# Minibinder contacts along an exposed strand of a Vgr protein

An exposed β-strand poses a mixed chemical problem: its backbone needs hydrogen-bond partners, while its side chains present aromatic, aliphatic and charged groups close together. Here the strand belongs to a type VI secretion system Vgr family protein from Oxalobacteraceae, possibly a single domain of it. All structures and binding outcomes come from computational prediction, and none is measured experimentally.

Target: FDRSGYGQWQLDDTPGQVRTRLASSSAATQLNLGYLIQQAPGSAQRGSYRGAGFELRTDAWAVVRGAEGVLLTTSARNAHGSGITSTQLDTAEALAQLKAAEELAKQLGDAATAQQALTSKDAAAAHKDFITQVNPQQSGKHAGAVNGQQAVKAQAGSREA

Starting minibinder: GNRYRENFYFTLKNGKRYELEILFENFSKKEIDLILAGAREWIEKIMQVPADADIDPFADLMDFMSRHFAENADKISFHGKILTFNLYRLR

This is the structural model for those sequences.
Amino acid sequence: FDRSGYGQWQLDDTPGQVRTRLASSSAATQLNLGYLIQQAPGSAQRGSYRGAGFELRTDAWAVVRGAEGVLLTTSARNAHGSGITSTQLDTAEALAQLKAAEELAKQLGDAATAQQALTSKDAAAAHKDFITQVNPQQSGKHAGAVNGQQAVKAQAGSREA
Amino acid sequence: GNRYRENFYFTLKNGKRYELEILFENFSKKEIDLILAGAREWIEKIMQVPADADIDPFADLMDFMSRHFAENADKISFHGKILTFNLYRLR
């Protein structure tokens, strides 16, 4: 019988060089974790260091499909253990960037007014409305009726009681 | 021992032929024997799957061996060792 293809699972606990691989020979598709090395197909023999982290590679199409979205970020989070303070989807840095852009637009508008230029006030207002709409703390807010018996007039445009 | 290799050949009821190759580095003889016993048990199980079953043999191997490792955690140490499973489809 001739070998036509394979699946591979490697558990490698070499001290200081811990790694794991899950691979298919089809299109040389691999998920490599930890201490990355060169390695001949199907071999347990370790080759030269290639880097660290994770690598998902294929000679075919790579598709990333997130039905609720995809987050690509360089912002760090704790991996595990005590002190984990964020959820899987944590957009704090993106939200901060949007808020900083709103403040900058306001500052440019003020500077333009001082230099007798057109104000950007309408643009800042539209940006602020967008930030309010995407803020997770306000997206579930029930308008008007909670502690608001004194007024059913919601400030965020919500009428929920 | 430093390095050891074992190969198993089997045919499923659907006629598909496979080779399971297990590569060991730095495992003790007792650990190798225990891991191979799990692999033989898995082969006996997978060979009984009906011909028309929708099964992924490689995923089933990983699931079975992961449970086998958990059940024998006091007897199998992975520290400083390398374990490789290659499941080949044969023509």

In the starting model, the binder's third strand and preceding loop pair with the target backbone from D2 to D13. The binder's second helix covers target W9 and L22, and its second strand offers glutamates to target R3. Each round changes the baseline, the best design so far.

## The paired strand and the helix beside it

For the L23A/F85E variant, predicted affinity declines sharply, and no reliable complex emerges. In the baseline, binder L23 rests against target A44, while F85 pairs with and packs against target W9. Placing a carboxylate beside that indole is plausibly costly, although the shortened side chain at 23 may contribute.

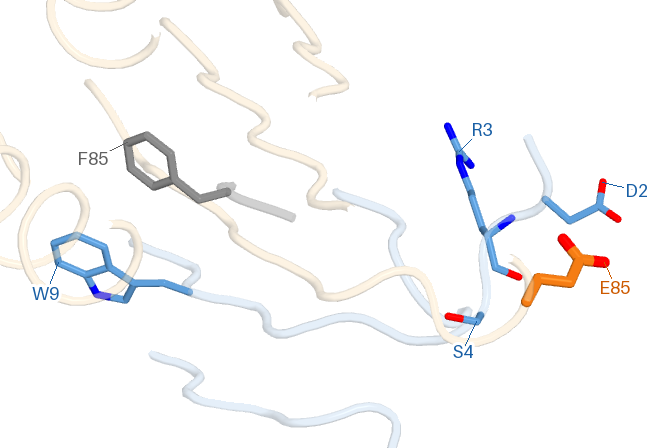
F85E laid onto the earlier pose near target R3 and W9, with the old side chain gray, the new one orange and target residues blue. Dashes in these pictures mark polar contacts in a single prediction; the text counts only contacts that most of the models share.

N86Y/Y88S makes no appreciable difference to predicted binding. Binder Y86 keeps the asparagine's hydrogen bonds to target Q8 and G42 and spreads onto target R3, Y6 and A44. S88 still touches Y6 but leaves R3, and binder E19 loses its salt bridge to R3. Gains and losses may cancel, and the baseline stays.

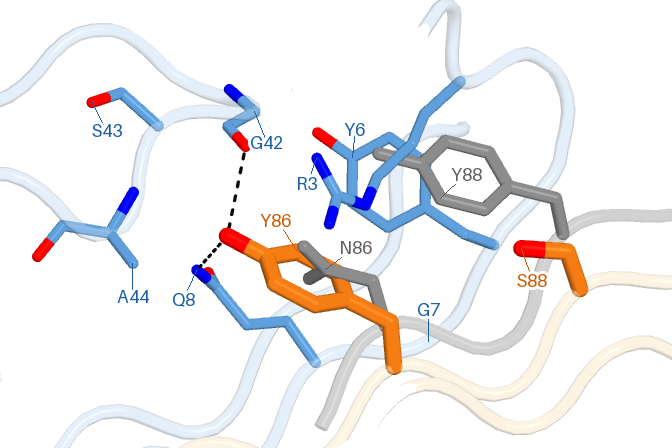
N86Y/Y88S beside target R3, Y6, Q8, G42 and A44.

F78Y/L87I is expected to lower affinity greatly, leaving the binding mode uncertain. Binder F78 originally packs from the loop onto target L11, and L87 pairs with the backbone of target G7. An added hydroxyl or a β-branch could disturb the fit, but the contacts do not explain so large a loss.

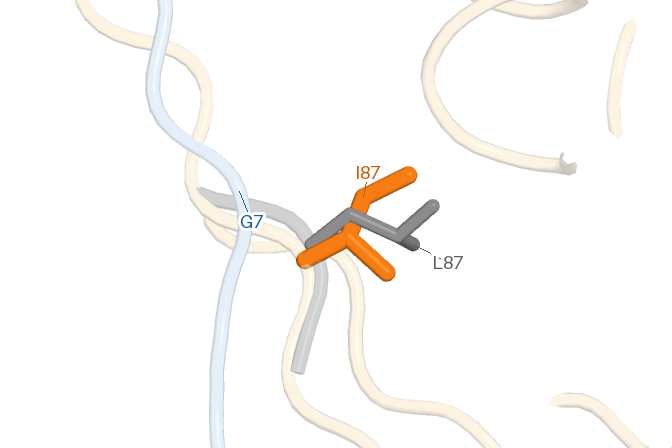
L87I laid onto the earlier pose beside target G7.

Introducing M62E lowers predicted affinity. The binder's methionine reaches from the helix to both target W9 and L22, whereas glutamate retains only W9, which binder M65 now also touches. A shorter side chain ending in a carboxylate probably covers this nonpolar patch less well.

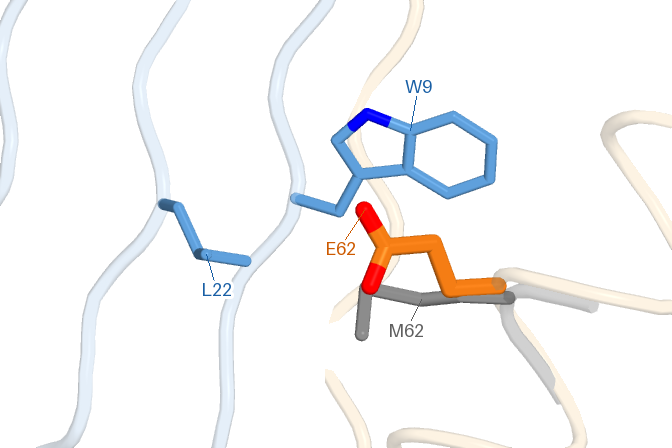
M62E beside target W9 and L22.

As for L83K/L87Q, the binder is predicted to bind far worse, with no dependable placement. Both leucines lie in the paired strand, L83 packing on target L11 and L87 facing target G7. Polar replacements can still form backbone hydrogen bonds, so lost hydrophobic packing, at the interface or within the binder, is a likelier cause.

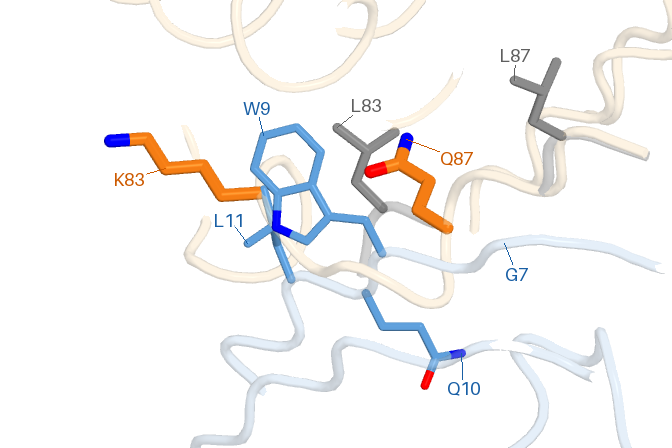
L83K/L87Q laid onto the earlier pose along target G7, W9, Q10 and L11.

With F69L/F78H in place, modelled binding falls steeply and the complex becomes uncertain. Binder F69 on the helix and F78 in the loop normally cover target W9 and L11, respectively. Smaller or more polar replacements may weaken that cover, though their effects cannot be separated.

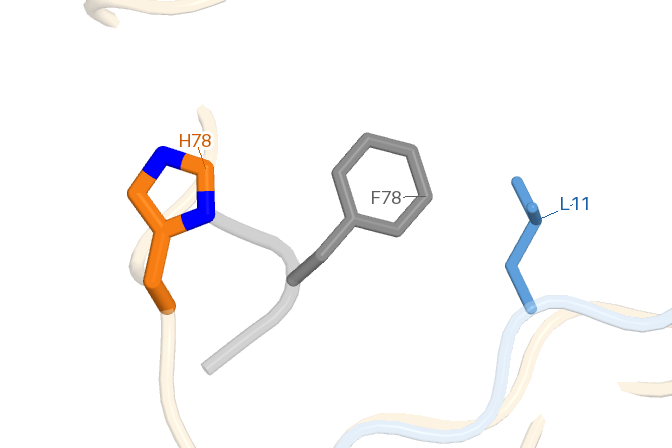
F78H laid onto the earlier pose beside target L11.

## Around the target's N-terminal residues

For the R17Q variant, predicted affinity holds steady. Glutamine on the binder's second strand packs against target F1 as arginine does, suggesting that this contact needs no positive charge. The baseline keeps R17.

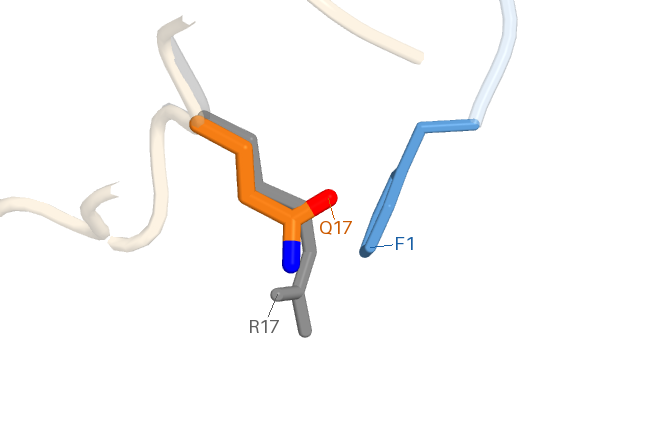
R17Q beside target F1.

K81E/L90F is a predicted regression from the baseline. Binder F90 adds target D2 to the leucine's contacts with F1 and R3, and E81 retains backbone pairing with target D13. However, binder F69 leaves target W9, F78 leaves L11, and H79 loses its hydrogen bond to D13. Repulsion between E81 and D13 might unsettle the loop, though the bulkier F90 could also be responsible.

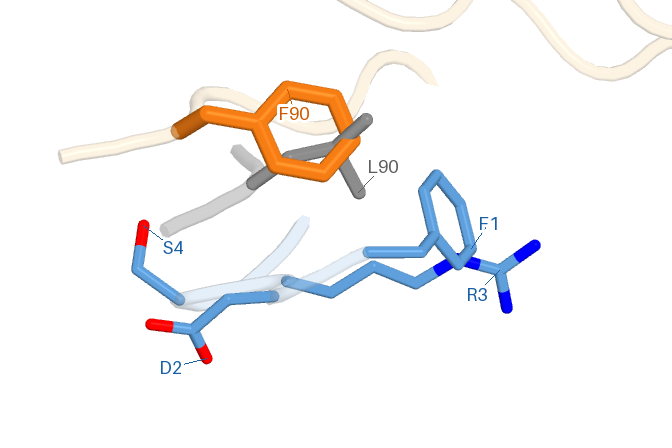
L90F beside target F1, D2, R3 and S4.

E21Y/F85N is expected to weaken binding severely, and yields no trustworthy pose. It removes the binder carboxylate at 21 that forms a salt bridge with target R3, along with the ring at 85 that packs on target W9. Both polar replacements of F85 accompany large losses, suggesting that the ring matters, although neither is tested alone.

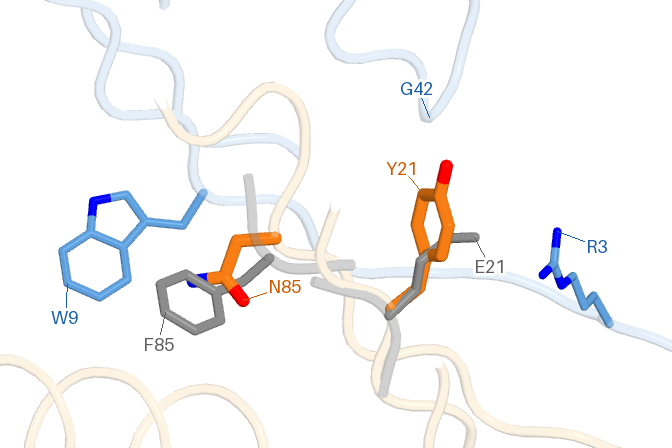
E21Y/F85N laid onto the earlier pose near target R3, W9 and G42.

Introducing L23E/Y88F raises predicted affinity, and this variant becomes the baseline. Binder E23 still touches target A44, and F88 still packs on target R3 and Y6. Nearby, binder T84 gains packing with A44 and N86 with target Q8. The strand may sit more snugly, but the contacts single out neither change.

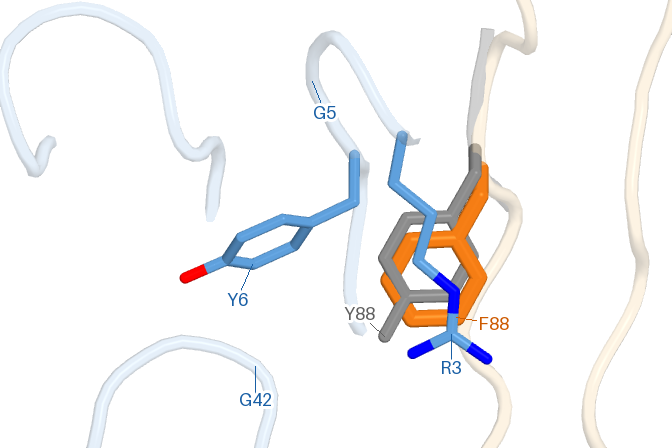
Y88F beside target R3, G5, Y6 and G42.

As for M62R/R89S, the binder is predicted to bind better, and both changes are carried forward. Binder R62 spans target W9 and L22, while S89 preserves the backbone hydrogen bonds to target S4 and G5. Unlike glutamate, arginine offers a long aliphatic stem and a cation compatible with an indole. The contacts are essentially unchanged, however, so the source of the gain is unresolved.

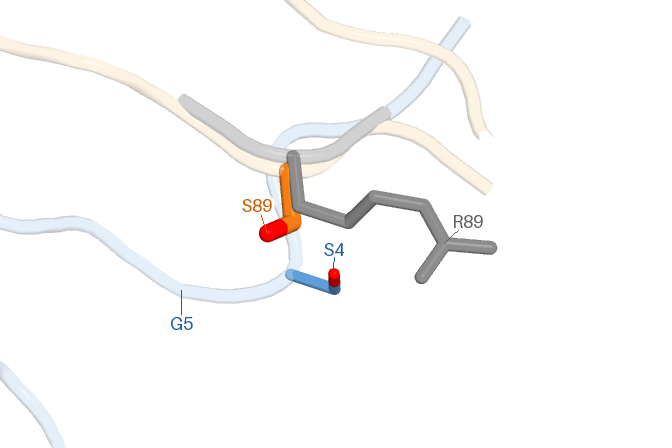
R89S beside target S4 and G5.

## The loop and the start of the third strand

With K81N/L90K in place, predicted binding falls sharply, and no convincing pose remains. In the baseline, binder K81 pairs with target D13 and L90 packs on target F1 and R3. The changes remove a positive charge near the aspartate and add one near the arginine, either of which could be unfavorable.

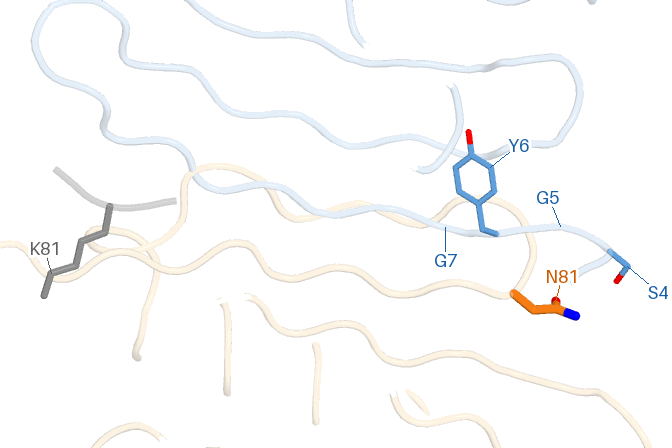
K81N laid onto the earlier pose, with target S4, G5, Y6 and G7 drawn.

For the F78K/K81I variant, predicted affinity declines greatly. Binder F78 only grazes target L11 and D13 in this baseline, and K78 grazes D13 alone. I81 keeps its backbone pairing and adds contact with D13, while binder F69 reaches L11. These contacts do not account for the loss, which may reflect how the loop is supported within the binder.

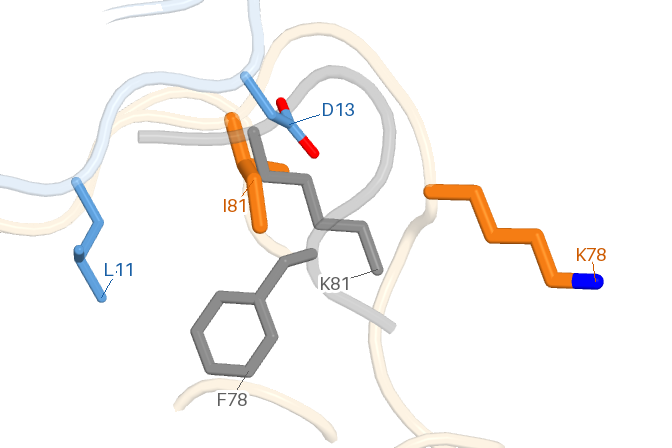
F78K/K81I beside target L11 and D13.

I82Y is a predicted improvement and becomes the baseline. The binder's isoleucine packs on target D12 and R46. Tyrosine keeps that packing, extends it to target Q10 and A44, and hydrogen-bonds with target Q10, R19, Q39 and the A44 backbone. Binder E25 also gains a salt bridge to R46. A ring tipped with a hydroxyl appears well suited to this polar recess, and here the gain belongs to a single change.

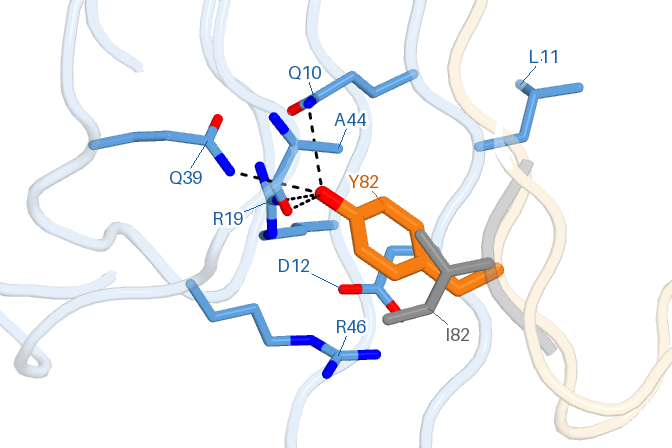
I82Y among target Q10, D12, R19, Q39, A44 and R46.

## The surfaces flanking the paired strand

E19W/F58T is expected to lower affinity. Binder W19 trades the salt bridge with target R3 for packing on target F1, which binder R17 no longer touches. On the helix, F58 covers target G7, Q8, W9 and L22, but T58 reaches only G7. Lost charge pairing and lost aromatic cover may both contribute.

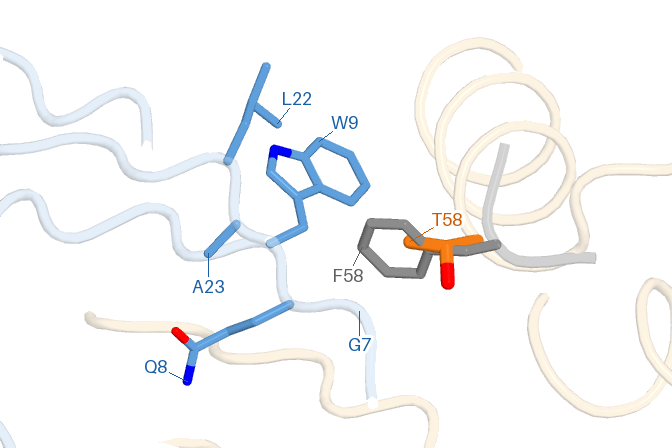
F58T beside target G7, Q8, W9 and L22.

Introducing R3N/F88Y leaves predicted affinity about level, so the baseline stands. The binder's own R3 only brushes target Q45, and N3 makes no lasting contact. Binder Y88 packs on target R3 and Y6 just as phenylalanine does, suggesting that the hydroxyl matters little here.

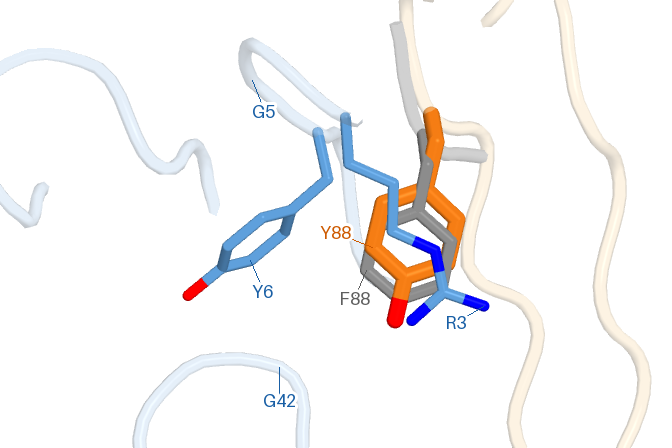
F88Y beside target R3, G5, Y6 and G42.

## The assembled interface

The best design carries L23E/M62R/I82Y/Y88F/R89S. It is predicted to bind far better than the starting design, with a confidently modelled interface.

Final minibinder: GNRYRENFYFTLKNGKRYELEIEFENFSKKEIDLILAGAREWIEKIMQVPADADIDPFADLRDFMSRHFAENADKISFHGKYLTFNLFSLR

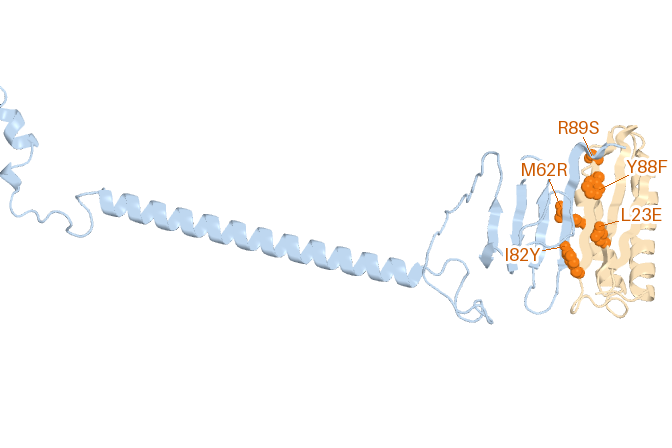
The final complex, with the target pale blue, the binder pale orange and side chains that differ from the start as orange spheres.

## What this target wants from a binder

The predictions favor continuous backbone pairing from binder G80 to R91 along target D13 to D2. Beside it, they favor hydrophobic cover over target G7, W9, L11 and L22, with phenylalanines at binder 58, 69, 78 and 85 and leucines at 83 and 87. Binder 62 suits a long side chain, methionine or arginine, that reaches both W9 and L22.

The polar surfaces call for tyrosine at binder 82, the most clearly isolated gain, and for glutamates at 19 and 21 facing target R3 and at 25 facing target R46. Binder 88 accepts either phenylalanine or tyrosine, and 3 and 17 tolerate neutral amides. E23 and S89 belong to improved designs without being individually credited.

The models disfavor glutamate at binder 62, polar residues at 83, 85 and 87, a small residue at 58, and the tested replacements of F78, K81 and L90. Apart from M62E, these cautions rest on paired changes, so the responsible position remains an inference.